# Interface edits to a minibinder against pyruvate synthase subunit PorC

The target was pyruvate synthase subunit PorC.

Target sequence: MKEIRIHGRGGQGAVTAADIIAIAAFYDGKYCQSFPFFGTERRGAPVTAFARIDDKPIRVRCQIYEPDYVIVQDPTLLDVIDVAKGLKKEGMVIVNTEKSPEELKLETKARIKTINATKIALECLGVPIVNTSMVGAFSAATKEISLESLKKAIKKRFSEKLAEKNIKAVETAYNIMEAQL

Starting binder sequence: DELEEIKKLLRLLKDGDPKEFLRYLRELADKIDDDDVIKNFLQFAITALNQVLKEHKKNGKSTEEFEEAIQDFFEYFKEDIEEFAEYLEEEEKQ

Computed backbone of the complex, before any changes:
Amino acid sequence: MKEIRIHGRGGQGAVTAADIIAIAAFYDGKYCQSFPFFGTERRGAPVTAFARIDDKPIRVRCQIYEPDYVIVQDPTLLDVIDVAKGLKKEGMVIVNTEKSPEELKLETKARIKTINATKIALECLGVPIVNTSMVGAFSAATKEISLESLKKAIKKRFSEKLAEKNIKAVETAYNIMEAQL
Amino acid sequence: DELEEIKKLLRLLKDGDPKEFLRYLRELADKIDDDDVIKNFLQFAITALNQVLKEHKKNGKSTEEFEEAIQDFFEYFKEDIEEFAEYLEEEEKQ
């Protein structure tokens, strides 16, 4: 089983990112689930979304406390929460930032990857909605979902107009991340 | 209570001129406590729309390209707010 935790702010589409990961995993022939966690009544709390992928039926329904992978859509969250909390040491965290992994000073033994998904989103979408670009980077860095199935998931999840733009963003992010490996 | 605030925001998203909506968001955000989840959504919307405006001015894009970007942003933003509204409705059933 692979467990993914996605951190964002309200409106950044972390829930949609988890849904797209799950749909792509389904097209890859895997079992999947996704679910939101919009935080508590305490404010300033970031949005969290979860996805699970497995070759076997998924029986768990609880939150993900020890993720294999973490996706951080907003780098300002690094100053507010411990985005690496419970992240497995053999896992990976992918951060939307223009900084290098070394510049983040993130405390974890897991692999740290970075991508400037905001630039990709502004160029491909015209708006700073980074969720699909981050999933494209996730696909390249982890290979947990295929790029082909990710494109199919986007076509299912978005209107035709937005799907076309998001496929371009995802391809761009995938290629940039793959070149860093 | 949070659910009612979300429903009001969704109605405003359906009917507004993008520039007037941004002005309304700023006025509303000034009245809402920092501890409110709705404030979190509004702060992102304000930041994102300002980035779209800056990119439009910087790159000399047409008014039509700017309006398209704003409409696209509202489509993304509305979907995320609707997911949050569904989340709150599920919690009220428990």
């Amino acid at each position: 089983m692979k467990e993914i935790r996605i951190h964002g702010r309200g409106g950044q589409g972390a829930v949609t990112a988890a849904d797209i990961i799950a749909i792509a995993a389904f097209y890859d022939g895997k079992y999947c689930q996704s679910f939101p966690f919009f935080g508590t009544e305490r404010r300033g709390a970031p949005v969290t979304a979860f996805a699970r992928i497995d070759d076997k039926p998924i029986r768990v329904r609880c939150q993900i406390y020890e993720p294999d992978y973490v996706i951080v859509q907003d780098p300002t969250l690094l100053d507010v929460i411990d985005v690496a909390k419970g992240l497995k040491k053999e896992g990976m965290v992918i951060v939307n930032t223009e900084k290098s992994p070394e510049e983040l000073k993130l405390e974890t033994k897991a692999r740290i990857k970075t991508i400037n998904a905001t630039k990709i989103a502004l160029e491909c979408l015209g708006v700073p909605i980074v969720n699909t670009s981050m999933v494209g980077a996730f696909s390249a860095a982890t290979k947990e979902i295929s790029l082909e199935s990710l494109k199919k998931a986007i076509k299912k999840r978005f209107s035709e107009k937005l799907a076309e733009k998001n496929i371009k963003a995802v391809e761009t992010a995938y290629n940039i991340m793959e070149a860093q490996l | 209570d949070e659910l009612e605030e979300i429903k009001k925001l969704l109605r405003l998203l359906k009917d507004g001129d993008p520039k007037e909506f941004l002005r309304y968001l700023r006025e509303l955000a000034d009245k809402i406590d920092d501890d409110d989840v709705i404030k979190n959504f509004l702060q992102f919307a304000i930041t994102a729309l300002n980035q779209v405006l800056k990119e439009h001015k910087k790159n000399g894009k047409s008014t039509e390209e700017f309006e398209e970007a704003i409409q696209d942003f509202f489509e993304y933003f509305k979907e995320d707010i609707e997911e949050f509204a569904e989340y709150l409705e599920e919690e009220e059933k428990q």

All structures and binding effects here were computed rather than measured, so experiments might show something different.

## Glu68Trp/Phe84Leu

Both edits fell on binder helix 4, where Glu68 formed salt bridges with target Lys161 and Lys165, and Phe84 rested against target Phe38. The variant was predicted to bind far worse than the starting binder, which remained the parent sequence. It could not be placed reliably on the target. Tryptophan cannot balance the lysines' charge and leucine offers Phe38 no aromatic partner, so either edit could have been responsible.

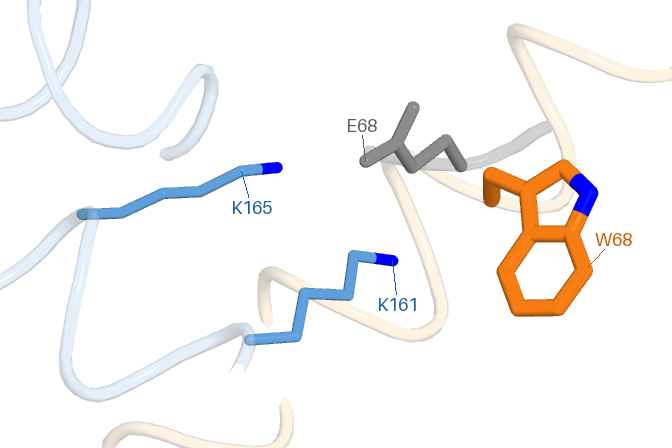
Glu68Trp, overlaid on the parent's pose beside target Lys161 and Lys165, with the old side chain gray, the new one orange and target residues blue. The close-ups each come from a single predicted structure, whose polar contacts are dashed; the discussion ignores those that don't recur across predictions.

## Asp36Gln/Phe44Ser/Gln51Ser

On binder helix 3, Phe44 covered target Gly11, Gln12 and Ile129, and Gln51 met target Pro128. The binder's loop residue Asp36 only grazed target Arg43. With these edits applied, predicted binding weakened sharply, and they were dropped. No dependable binding mode emerged. Serine would leave most of the Phe44 ring's space empty, the likeliest cause, although that edit was not tested alone.

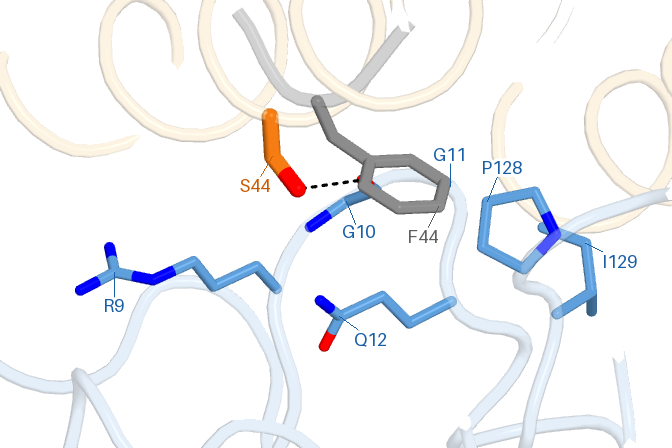
Phe44Ser beside target Gly11, Gln12 and Ile129.

## Glu79Asp/Asp80Asn

On binder helix 4, Glu79 paired with target Arg157, and Asp80 hydrogen-bonded to the backbone of target Gly11. Bearing these substitutions, the binder was expected to bind much less strongly, so the parent sequence stood. Its position on the target became uncertain. Both edits look conservative, but aspartate may have fallen short of the arginine, and asparagine lacks the negative charge that backbone amides in glycine-rich loops often favor.

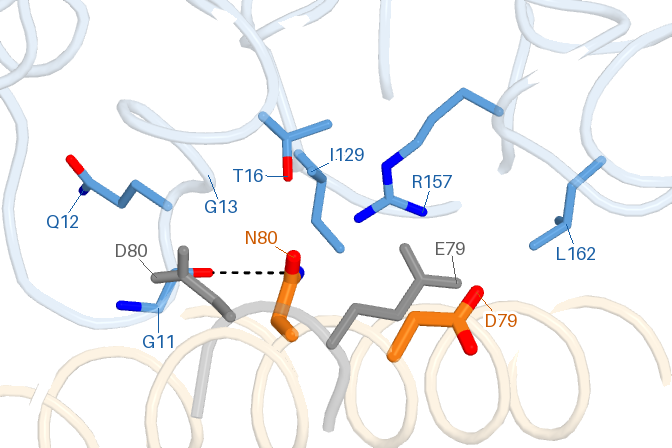
Glu79Asp/Asp80Asn near target Gly11, Gln12, Gly13 and Arg157.

## Val52Ser/Asp80Asn

Binder Asp80, the partner of target Gly11, was again neutralized, this time alongside an edit to helix 3 Val52, which touched target Val127. What the pair produced was far weaker predicted binding, and neither edit was kept. Again no arrangement could be trusted. The shared Asp80Asn edit pointed to a need for the carboxylate, though putting serine against a hydrophobic valine could also have hurt.

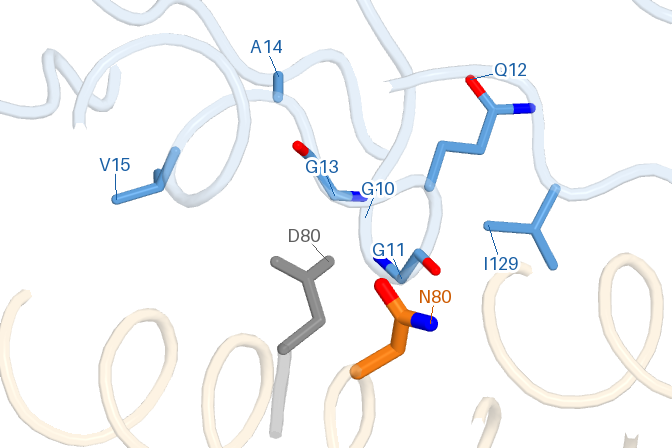
Asp80Asn beside the target stretch from Gly10 to Val15 and target Ile129.

## Phe73Met/Glu79Lys

On binder helix 4, Phe73 leaned on target Ile129 and Glu79 formed the salt bridge with target Arg157. Introduced into the parent sequence, the edits produced a predicted loss in binding and were set aside. Met73 touched target Val127 instead, and binder Gln51 picked up target Leu122. Lys79 placed a positive charge close to Arg157, and turning attraction into repulsion plausibly contributed to the loss.

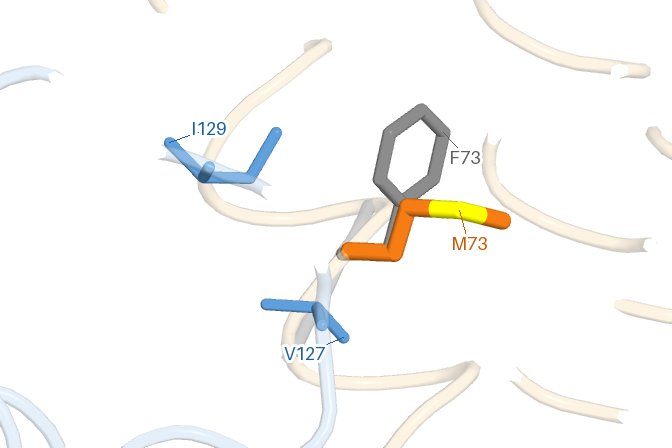
Phe73Met beside target Val127 and Ile129.

## Asp34Asn/Phe44Thr/Phe84Ile

The binder's loop residue Asp34 brushed target Gly44, its Phe44 lay over target Gly11, Gln12 and Ile129, and its Phe84 met target Phe38. This variant was predicted to bind far worse and was discarded. Its placement was too uncertain to show new contacts. Threonine and isoleucine probably could not replace broad, flat rings, and as beta-branched residues they may also have suited these helices less well.

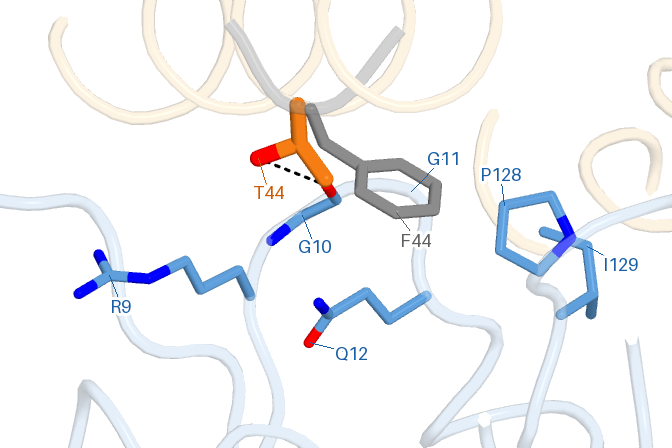
Phe44Thr beside target Gly11, Gln12 and Ile129.

## Asp35Trp/Phe41Gln

Asp35, in a binder loop, lay against target Arg43 and shared a backbone hydrogen bond with it. On helix 3, Phe41 touched target Gly10, Gly11 and Phe38. When the edits were applied, modelled binding weakened, and the parent sequence was retained. Trp35 found no lasting contact, while Gln41 kept the glycines but lost Phe38. Either the released loop or the missing aromatic contact could explain the result.

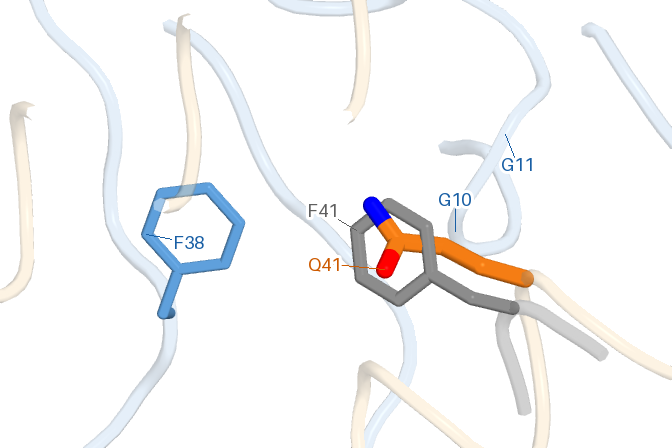
Phe41Gln beside target Gly10, Gly11 and Phe38.

## Ala48Asn/Glu83Lys

Ala48 on binder helix 3 sat against target Pro128. Glu83 on helix 4 touched target Val15 and paired with target Arg157, but also lay near the target's acidic Asp19. With both substitutions, the binder was predicted to bind much less strongly, and neither was adopted. No credible complex emerged. Asparagine may have crowded the proline, and lysine may have traded repulsion from Asp19 for repulsion from Arg157.

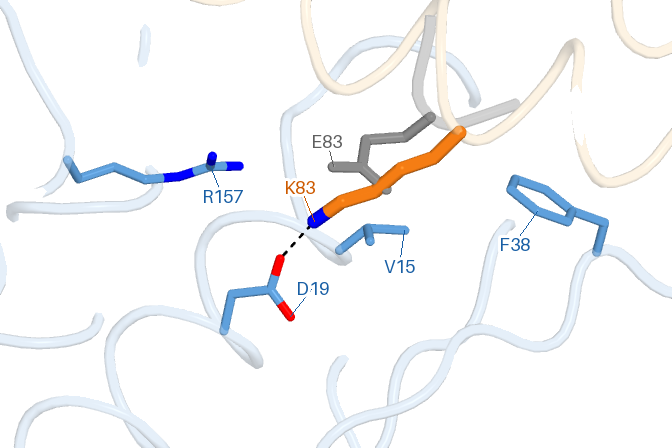
Glu83Lys among target Val15, Asp19, Phe38 and Arg157.

## Val52Ile/Glu55Phe

These positions lay a turn apart on binder helix 3, with Val52 against target Val127 and Glu55 against target Leu122. What the edits produced was tighter predicted binding, and the variant became the parent sequence. Ile52 kept Val127 and also reached target Pro128, while Phe55 spanned target Leu122 and Glu123. Larger nonpolar side chains probably covered this mostly hydrophobic patch more fully, though the share of each edit was unknown.

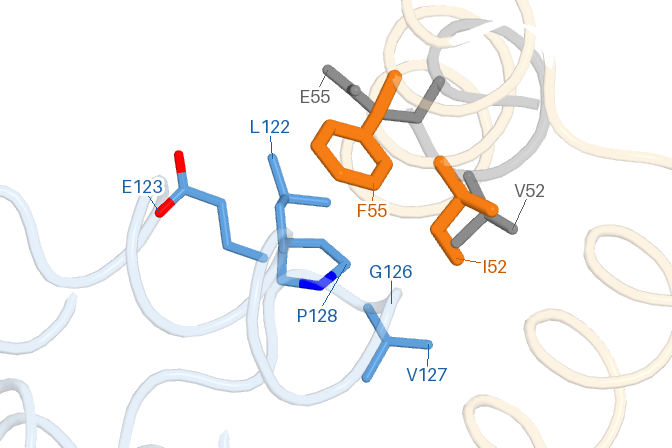
Val52Ile/Glu55Phe beside target Leu122, Glu123, Val127 and Pro128.

## Phe55Leu/Phe77His

The binder's new Phe55 lay on target Leu122 and Glu123, and its Phe77, on helix 4, touched target Gly11. Introduced into the parent sequence, these edits brought a large predicted loss in binding and went no further. The variant had no reliable placement. Leucine may have covered the target helix less well, or histidine's rigid ring may have held its polar atoms where they found no partners.

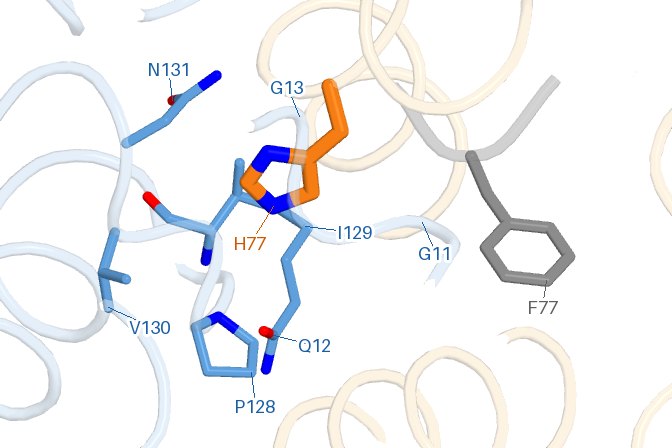
Phe77His, overlaid on the parent's pose, near target Gly11, Gln12, Gly13 and Ile129.

## Phe55Tyr/Ala69Phe/Tyr76Glu

Tyr76 on binder helix 4 nestled among target Val127, Ile129, Phe158 and Leu162 and hydrogen-bonded to target Asn166. Binder Ala69 skimmed target Gly126 and Val127, and binder Phe55 covered target Leu122 and Glu123. The variant was predicted to bind far worse and was not kept. Where it would sit was unclear. Putting a charge into Tyr76's hydrophobic pocket seemed the likeliest cause, although added bulk at binder position 69 or 55 could have contributed.

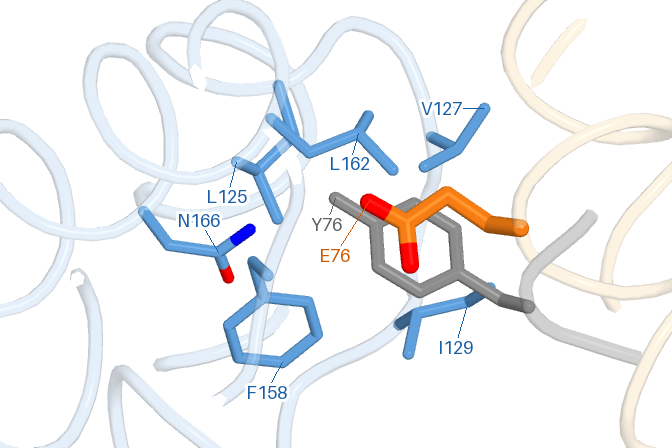
Tyr76Glu among target Val127, Ile129, Phe158, Leu162 and Asn166.

## Val37Tyr/Phe77Gln

Val37 on binder helix 3 touched target Arg42, and Phe77 on helix 4 rested on target Gly11. When both edits were applied, predicted binding strengthened, and they entered the parent sequence.

Tyr37 reached target Gly10, Phe38, Gly44 and Val47, and its backbone hydrogen-bonded to that of target Arg43. Gln77 stayed against Gly11 and added a hydrogen bond to its backbone. Elsewhere, binder Glu2 and Phe84 engaged Arg43 and binder Asp35 met target Ala45, while binder Glu75 left target Leu162. The gain could have come from tyrosine's broader surface, from a flexible amide satisfying exposed loop backbone, or from both.

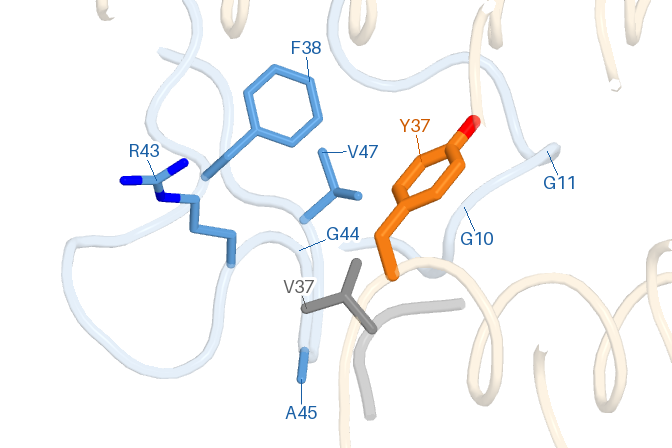
Val37Tyr among target Gly10, Phe38, Arg43, Gly44 and Val47.

## Ala48Ser/Glu68Asp

Binder Ala48 touched target Pro128, while binder Glu68 lay along target Lys161 and paired with it and Lys165. Bearing these substitutions, the binder was expected to bind with about the same strength, and the parent sequence stayed as it was. Ser48 still met the proline, and Asp68 kept the salt bridges without lying along Lys161. Binder Tyr37 lost target Val47. Small size at position 48 and negative charge at 68 appeared to be enough.

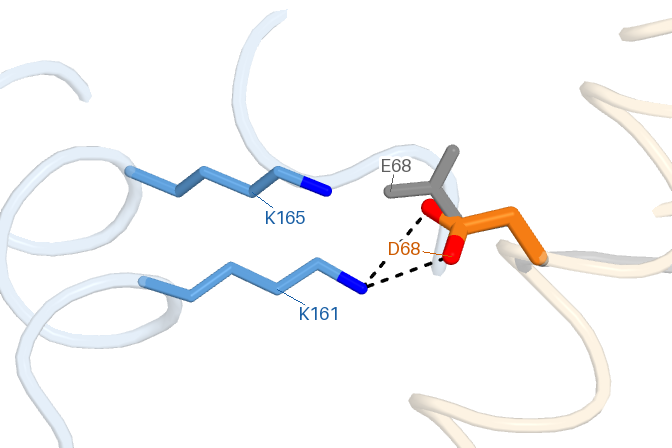
Glu68Asp beside target Lys161 and Lys165.

## Glu79Phe/Phe84Val/Leu88Ser

Along binder helix 4, Glu79 paired with target Arg157, Phe84 touched target Phe38 and Arg43, and Leu88 also met Arg43. What these edits produced was much weaker computed binding, and they were rejected.

Phe79 lay against target Arg157, Phe158 and Leu162, but Val84 and Ser88 made only glancing contact with the target. Binder Glu83 and Tyr87 gained target Thr16 and Val15, respectively, while binder Glu2, Asp35 and Tyr37 lost target Arg43, Ala45 and Gly10. The new packing apparently could not repay the lost salt bridges and the smaller side chains at 84 and 88.

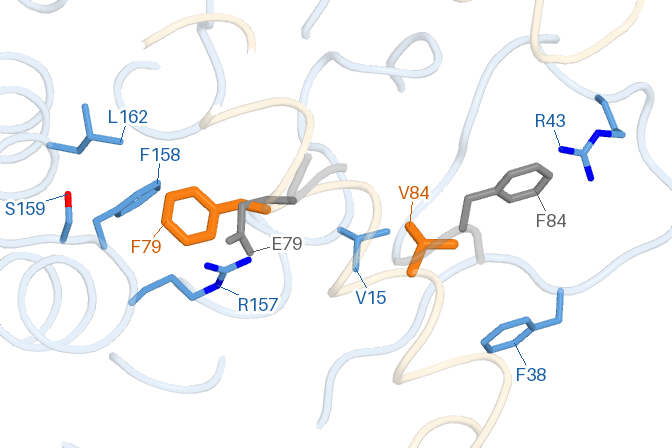
Glu79Phe/Phe84Val near target Val15, Phe38, Arg43, Arg157 and Phe158.

## Phe73His/Gln77Phe

Binder Phe73 touched target Ile129, and binder Gln77, here returned to its starting identity, hydrogen-bonded to target Gly11. Introduced into the parent sequence, the pair caused a large predicted loss in binding and was dropped. His73 touched target Val127 and Ile129, and Phe77 met Gly11 without the hydrogen bond. Target Arg43 lost its backbone bond to binder Tyr37 and its contact with binder Phe84. This was consistent with a useful role for Gln77, but a polar histidine against hydrophobic residues may also have been costly.

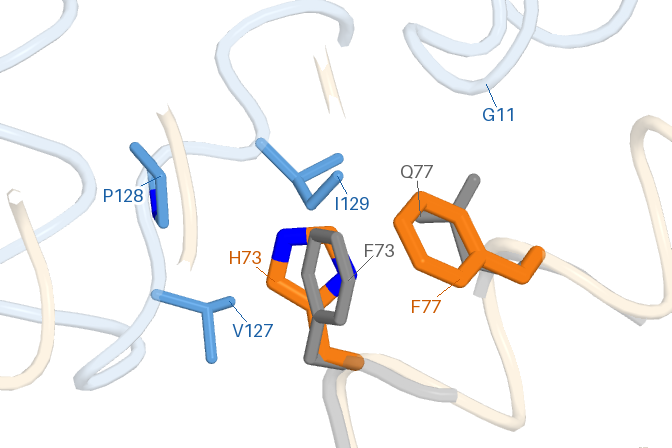
Phe73His/Gln77Phe beside target Gly11, Val127, Pro128 and Ile129.

## Arg11Lys/Phe21Tyr/Glu83Leu

Arg11 and Phe21, on binder helices 1 and 2, had no persistent contact with the target. Binder Glu83 sat on target Val15, near target Asp19 and Arg157. The variant was predicted to bind better and became the parent sequence.

Leu83 kept Val15, shedding both the salt bridge to Arg157 and the repulsion from Asp19. Lys11 and Tyr21 stayed out of the interface, and binder Glu2, Asp35 and Tyr37 lost target Arg43, Ala45 and Gly10, respectively. A neutral, nonpolar residue may suit a valine flanked by opposite charges better than glutamate or lysine does, though indirect effects of the other edits could not be excluded.

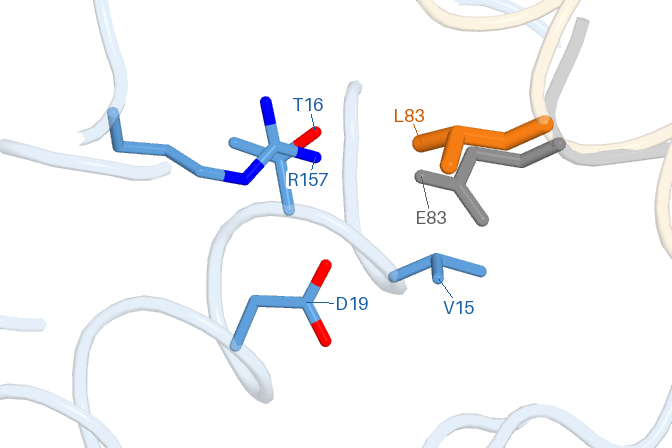
Glu83Leu among target Val15, Thr16, Asp19 and Arg157.

## Tyr24Leu/Leu53Arg

Neither Tyr24 on binder helix 2 nor Leu53 on helix 3 consistently touched the target. With these edits applied, predicted binding weakened, and the parent sequence was retained. The new residues also stayed clear of the target, and binder Tyr37 regained target Gly10, so the contacts did not explain the loss. The binder's own helix packing may have been disturbed.

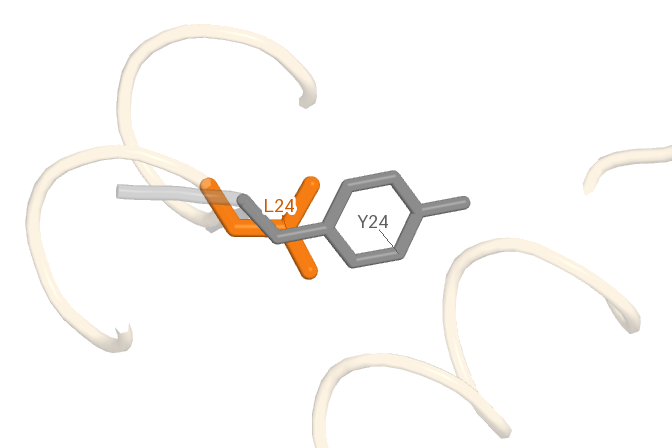
Tyr24Leu, with no target residue near enough to be drawn.

## The resulting design

The best design carried Arg11Lys/Phe21Tyr/Val37Tyr/Val52Ile/Glu55Phe/Phe77Gln/Glu83Leu. It was predicted to bind far better than the starting binder, with a confidently modelled interface.

Final binder sequence: DELEEIKKLLKLLKDGDPKEYLRYLRELADKIDDDDYIKNFLQFAITALNQILKFHKKNGKSTEEFEEAIQDFFEYQKEDIELFAEYLEEEEKQ

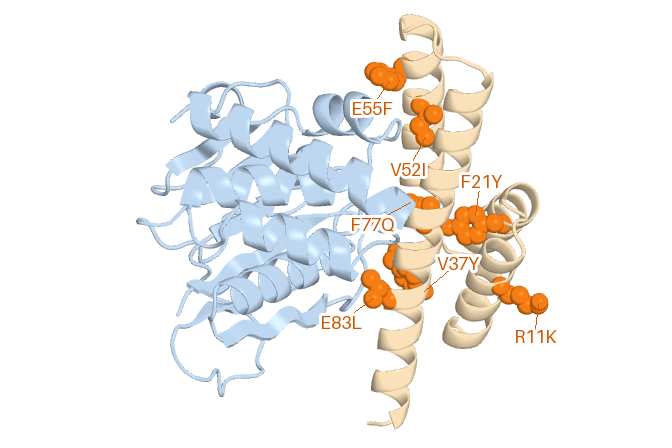
The whole final complex, with the target pale blue, the binder pale orange and side chains that differ from the start as orange spheres.

## What the predictions favored against PorC

The predictions favored a binder that met the target's glycine-rich loop with both flat rings and polar groups. Binder Phe41 and Phe44 covered target Gly10 to Gln12, binder Gln77 and Asp80 hydrogen-bonded to the Gly11 backbone, and binder Asn40 bonded to target Arg9.

The target surface from Leu122 to Ile129 favored nonpolar partners, namely binder Ile52, Phe55 and Phe73, with a small residue at binder position 48 and Tyr76 in the adjoining pocket. Binder Leu83 suited target Val15, and the binder's aromatic Phe84 and Tyr87 met target Phe38. Acids at binder positions 68, 72 and 79 complemented target Lys161, Lys165 and Arg157. Binder Tyr37 arrived with a gain but was not among the final contacts, so its role was less certain.

The changes to avoid, each inferred from variants with several edits, were shrinking the interface aromatics, neutralizing Asp80, putting a charge in Tyr76's pocket, and placing lysine near target Arg157.